Nanobody mutations at a charged site on LptC

The site on LptC, the periplasmic lipopolysaccharide export protein from Ichthyobacterium seriolicida, posed a problem of mixed chemistry. Glutamates and an aspartate lay among lysines, beside tyrosine, leucine and isoleucine side chains. A binder had to pair opposite charges and cover the nonpolar surface without crowding it. All structures and binding effects described here were predicted by computation, and none was measured in a laboratory.

Target sequence: MSCENNIEEIDKIIDISEMRTNYAKSLNLVYTDSGRVKVRFKTPEVIAFDKKEEPYREFPKGIEVSVFNDEVEGAANFIKSNYAKEYTTKGFLELKSNVIIINSKGDTIYTEELFWDRVTKKIYSEDLVKISSKNETLIGKNGFEAPDDMSTYNLKGISGDINME

Starting nanobody: QVQLQESGGGLVQPGGSLRLSCAASGFTFSDYSMRWYRQAPGEEREFVAFISHNGRSTNYADSVKGRFTISRDNGKNTLYLQMNSLKPEDTAVYFCVASYVGEPESWGQGTQVTVSS

Numbering runs sequentially along each chain and follows no antibody scheme. At the start, the nanobody's Ser33 and Arg35 engaged target Glu112, its Tyr100 and Val101 lay against target Leu128, and its Glu103 paired with target Lys130. Each trial was made on, and compared with, the best design so far, called the template.

Trial 1. Tyrosine in place of both Arg56 in CDR2 and Gly102 in CDR3 gave a large predicted loss. Arg56 had formed a salt bridge with target Glu126, while Gly102 had only grazed target Tyr110 and Lys130. The mutant could not be placed reliably on the target, so either the missing charge or the added bulk might have been responsible.

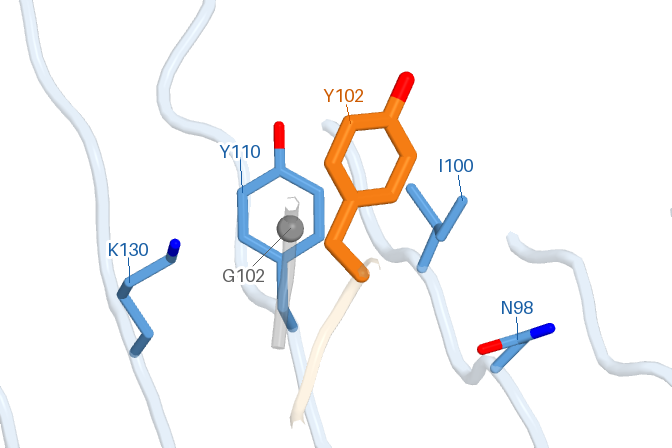
Tyrosine in place of Gly102 near target Tyr110 and Lys130, with the old residue gray, the new one orange and target residues blue. Here and below, any dashes link polar atoms that lie close in one sampled model; a bond that most other predictions lack is treated as absent in the text.

Trial 2. With tryptophan in place of Phe50 in CDR2 and phenylalanine in place of Gly102, the modelled interface deteriorated sharply. Phe50 had rested against target Glu112. Both mutations added volume, but no trustworthy binding geometry emerged, and their effects could not be separated.

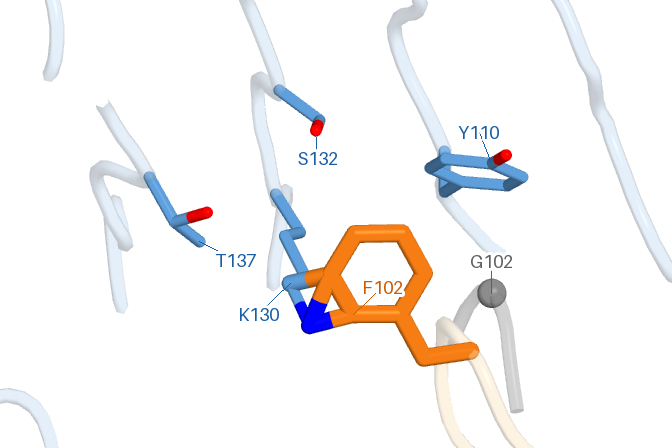
Phenylalanine in place of Gly102, with target Tyr110, Lys130, Ser132 and Thr137.

Trial 3. Leucine in place of Gly102, made alone, produced a large predicted loss. The complex was again uncertain, but this time the position was isolated. Glycine has no side chain and permits unusual backbone angles, so CDR3 may have needed its small size or its flexibility beside target Tyr110 and Lys130.

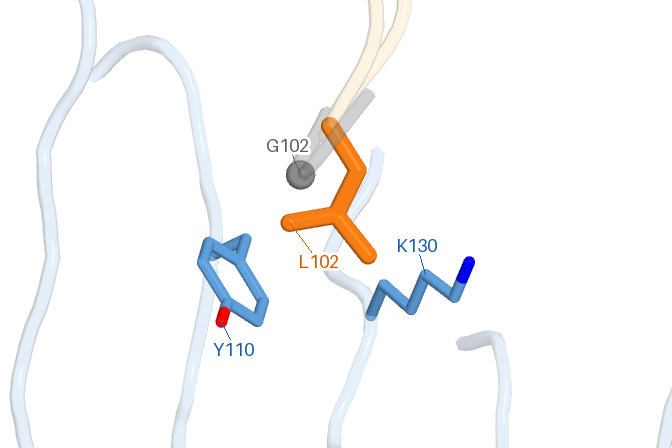
Leucine in place of Gly102, beside target Tyr110 and Lys130.

Trial 4. The modelled interface deteriorated with leucine in place of Arg35, assigned here to CDR1. Arginine had formed a salt bridge with target Glu112 and hydrogen bonds with target Ser97 and Asn98. A leucine side chain can do neither, which probably mattered in so polar a spot, although the mutant's placement was too doubtful to inspect.

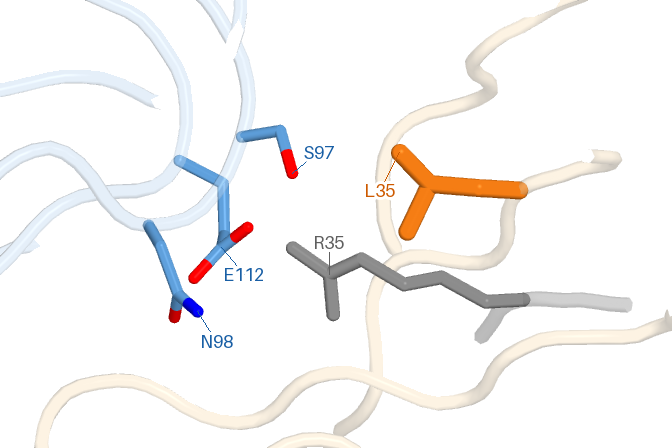
Leucine in place of Arg35, with target Ser97, Asn98 and Glu112.

Trial 5. Arginine in place of Ser52 in CDR2 brought a predicted gain. Serine had scarcely reached target Asp127, whereas arginine lay against it and formed salt bridges with both Asp127 and Glu113. A long, positive side chain plausibly suited this acidic pair. The backbone of nanobody Val101 also gained a hydrogen bond to target Lys130. This design became the template.

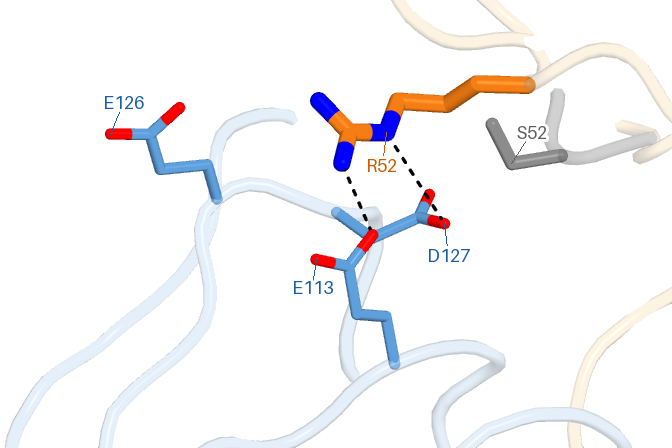
Arginine in place of Ser52, with target Glu113, Glu126 and Asp127.

Trial 6. A large predicted loss followed from phenylalanine in place of His53 in CDR2. In the template, histidine had touched target Leu128 and hydrogen-bonded to the backbone of target Lys141. Phenylalanine kept a flat ring but lacked the nitrogens, suggesting that polarity mattered here. No dependable model of the complex was available to check this.

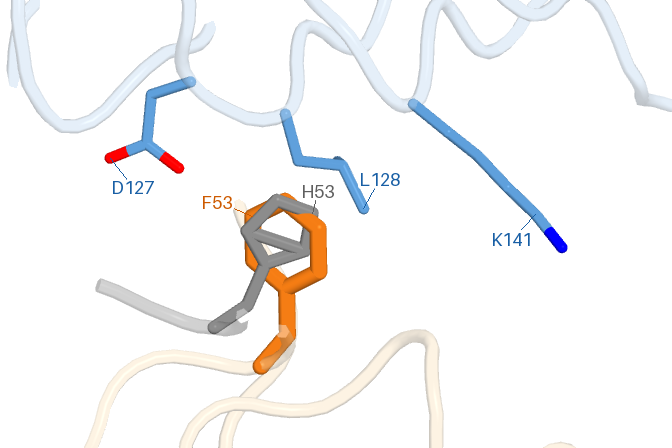
Phenylalanine in place of His53, with target Asp127, Leu128 and Lys141.

Trial 7. Arginine in place of Ser57 in CDR2, together with phenylalanine in place of Tyr100 in CDR3, made the modelled interface deteriorate greatly. Where serine had just brushed target Glu113, arginine formed a salt bridge, but it also came close to the positive target Lys96. Phe100 kept tyrosine's contact with target Leu128 and added Ile139. Charge repulsion or the missing tyrosine hydroxyl could have outweighed the new contacts, and neither mutation was tested alone.

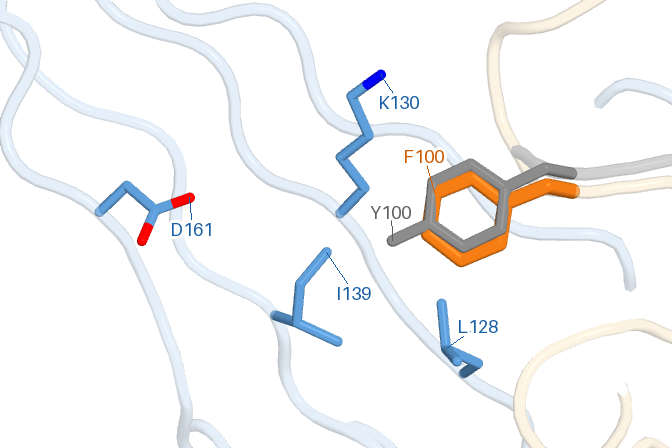
Phenylalanine in place of Tyr100, with target Leu128, Lys130, Ile139 and Asp161.

Trial 8. For serine in place of Asn54 in CDR2, the predicted loss was large. Asparagine had made no lasting contact with the target, and the mutant settled into no convincing arrangement, so contacts did not explain the result. Asn54 may have helped shape its loop.

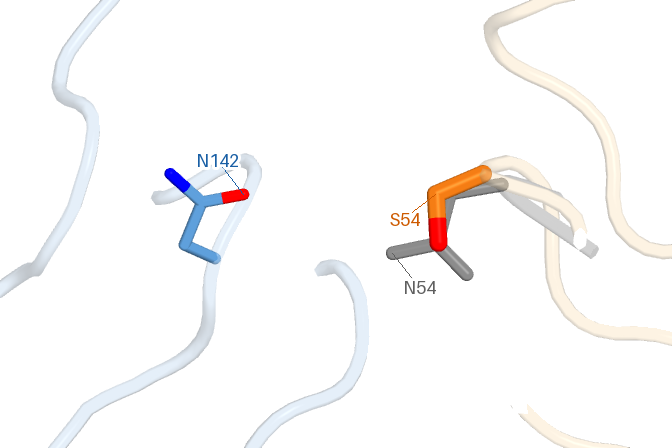
Serine in place of Asn54, near target Asn142.

Trial 9. The modelled interface deteriorated severely with serine in place of Tyr100. The tyrosine had leaned against target Leu128, and a small polar side chain would probably leave that nonpolar surface uncovered. This remained an inference, because the mutant's position on the target was uncertain.

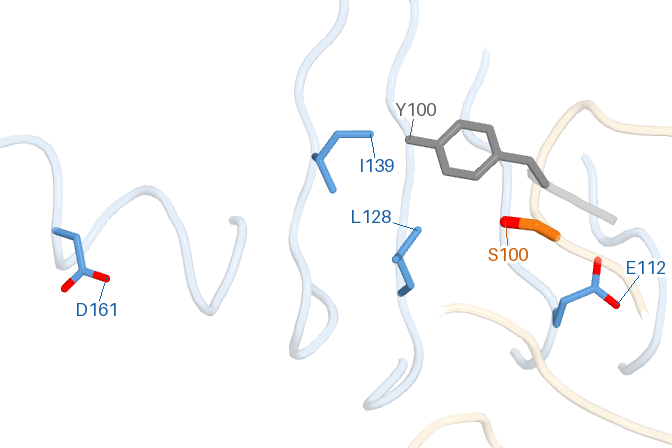
Serine in place of Tyr100, with target Glu112, Leu128, Ile139 and Asp161.

Trial 10. Threonine in place of Arg52 and lysine in place of Ser99 in CDR3 yielded a large predicted gain. Thr52 gave up the salt bridges to target Glu113 and Asp127 and only skimmed those residues. Lys99, like the serine, made slight contact with target Glu112, and it also grazed Asn98. Elsewhere, nanobody Ser33 gained a hydrogen bond to Glu112 and Phe50 settled against target Lys96 and Ser97, while the hydrogen bonds from His53 to target Lys141 and from Val101 to target Lys130 disappeared. The nanobody may have seated better, or benefited from positive charge near Glu112, but neither mutation could be credited alone. Both were carried forward in the new template.

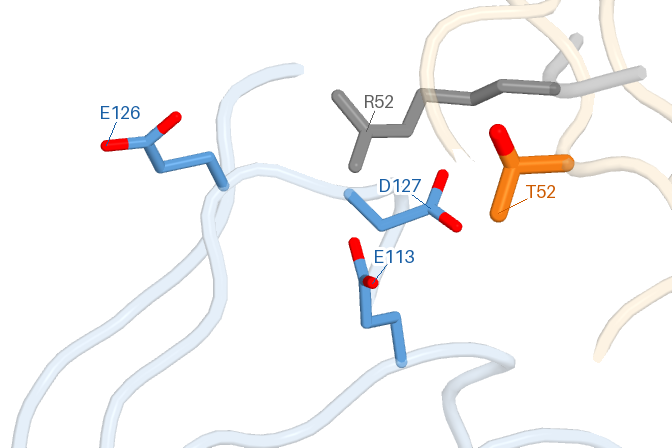
Threonine in place of Arg52, with target Glu113, Glu126 and Asp127.

Trial 11. Tryptophan in place of Gly102 resulted in a large predicted loss. The ring lay against target Tyr110, Lys130 and Ile139, and nanobody Thr52 gained contact with target Glu113. However, Lys130 lost both its contact with nanobody Val101 and its salt bridge to Glu103. The ring seemed to displace its neighbors' interactions, consistent with the poor showing of every larger residue tried here.

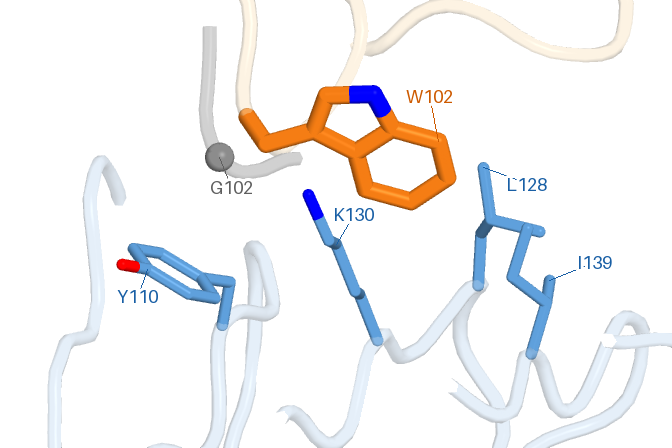
Tryptophan in place of Gly102, with target Tyr110, Leu128, Lys130 and Ile139.

Trial 12. With aspartate in place of Ser33 in CDR1 and glutamine in place of Thr52, the modelled interface deteriorated. Gln52 hydrogen-bonded to target Glu113 and touched Asp127, but Asp33 lacked serine's hydrogen bond to target Glu112 and brought negative charge near Asp127. The nanobody shifted, gaining contacts that included a salt bridge from its Glu44 to target Lys61, while its Asp31, Arg35 and Phe50 let go of target Leu128, Ser97 and Lys96, respectively. Repulsion among the acids was a plausible cause, though the paired mutations left this unproven.

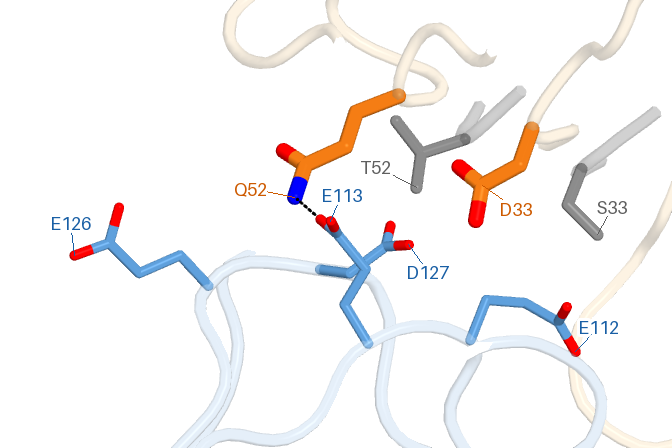
Glutamine in place of Thr52 and aspartate in place of Ser33, with target Glu112, Glu113, Glu126 and Asp127.

Trial 13. Arginine in place of Tyr100 led to a large predicted loss. Tyrosine had covered target Leu128, whereas arginine found no stable partner. Nanobody Phe50 also lost target Lys96, and the salt bridge from nanobody Glu103 to target Lys130 broke. Together with the serine result, this suggested that position 100 needed a broad, largely nonpolar face.

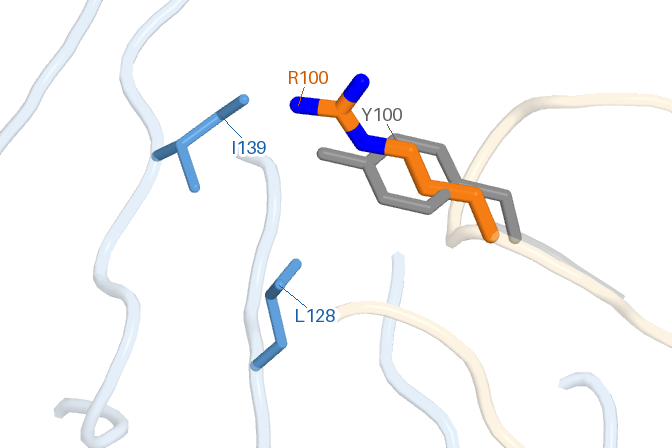
Arginine in place of Tyr100, with target Leu128 and Ile139.

Trial 14. The modelled interface deteriorated steeply with glutamate in place of Phe50. The ring had lain across target Lys96, Ser97 and Glu112, and glutamate replaced that fit with a negative charge close to Glu112. Nanobody Lys99 gained a salt bridge to Glu112 and other contacts rearranged, but hydrogen bonds from nanobody Ser33 to Glu112 and from Ser57 to Lys96 were lost.

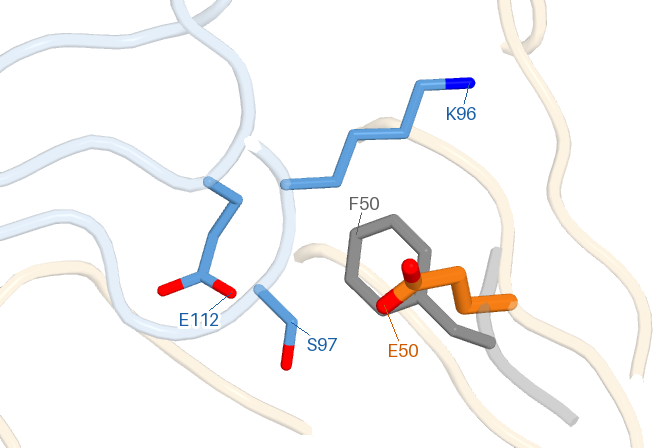
Glutamate in place of Phe50, with target Lys96, Ser97 and Glu112.

Trial 15. Asparagine in place of Phe50 caused a large predicted loss. It made no steady contact where the ring had been. Nanobody Lys99 again paired with target Glu112, while Ser33 lost its hydrogen bond there and Glu103 lost target Lys130. Since a neutral replacement also fared badly, losing the ring's packing probably mattered in both trials, whatever repulsion glutamate added.

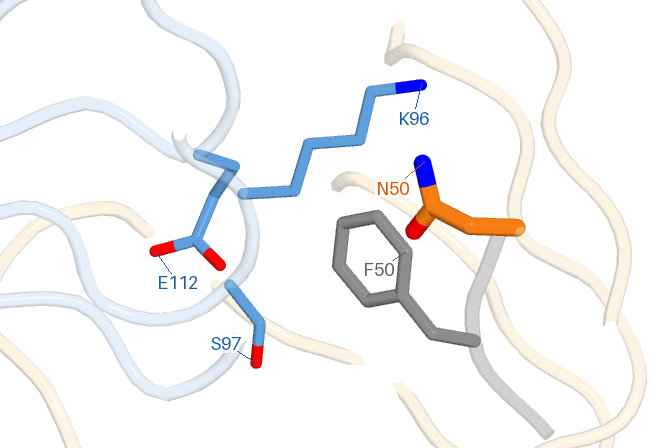
Asparagine in place of Phe50, with target Lys96, Ser97 and Glu112.

The best design came from trial 10, with threonine in place of the original Ser52 and lysine in place of Ser99. Its interface was confidently modelled and represented a large predicted gain over the start.

Final nanobody: QVQLQESGGGLVQPGGSLRLSCAASGFTFSDYSMRWYRQAPGEEREFVAFITHNGRSTNYADSVKGRFTISRDNGKNTLYLQMNSLKPEDTAVYFCVAKYVGEPESWGQGTQVTVSS

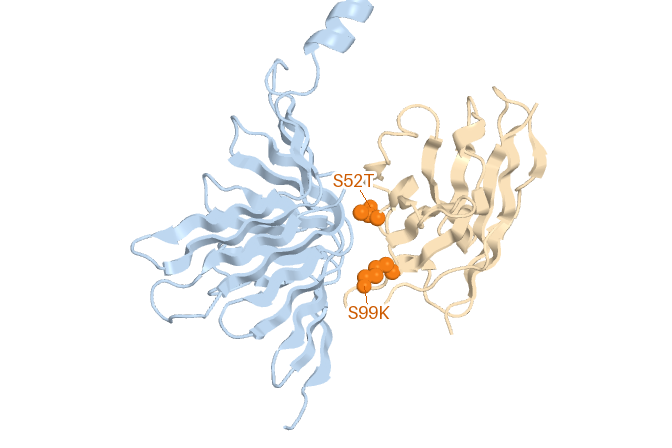
The final complex, with the target pale blue, the nanobody pale orange and side chains that differ from the start as orange spheres.

Around target Glu112, the predictions favored a binder with positive Arg35, small hydrogen-bonding Ser33 and an aromatic Phe50 that also covered target Lys96 and Ser97. Thr52 and Lys99 were favored as a pair. Binder His53 and Ser57 supplied hydrogen bonds, the first to target Asp127 and the second to Lys96 and Glu113. Around target Leu128 and Tyr110, the favored arrangement was an aromatic Tyr100 and a compact, nonpolar Val101, followed by Gly102 and an acidic Glu103 facing target Lys130. Asn54 was worth retaining despite its lack of steady contact.

The predictions argued against bulk at binder position 102, small polar or charged replacements for the rings at 50 and 100, and nonpolar replacements at 35 and 53. More tentatively, they disfavored acids near target Glu112 and Asp127 and positive charge beside target Lys96. An added salt bridge or ring contact did not ensure a predicted gain, particularly when neighboring interactions were lost.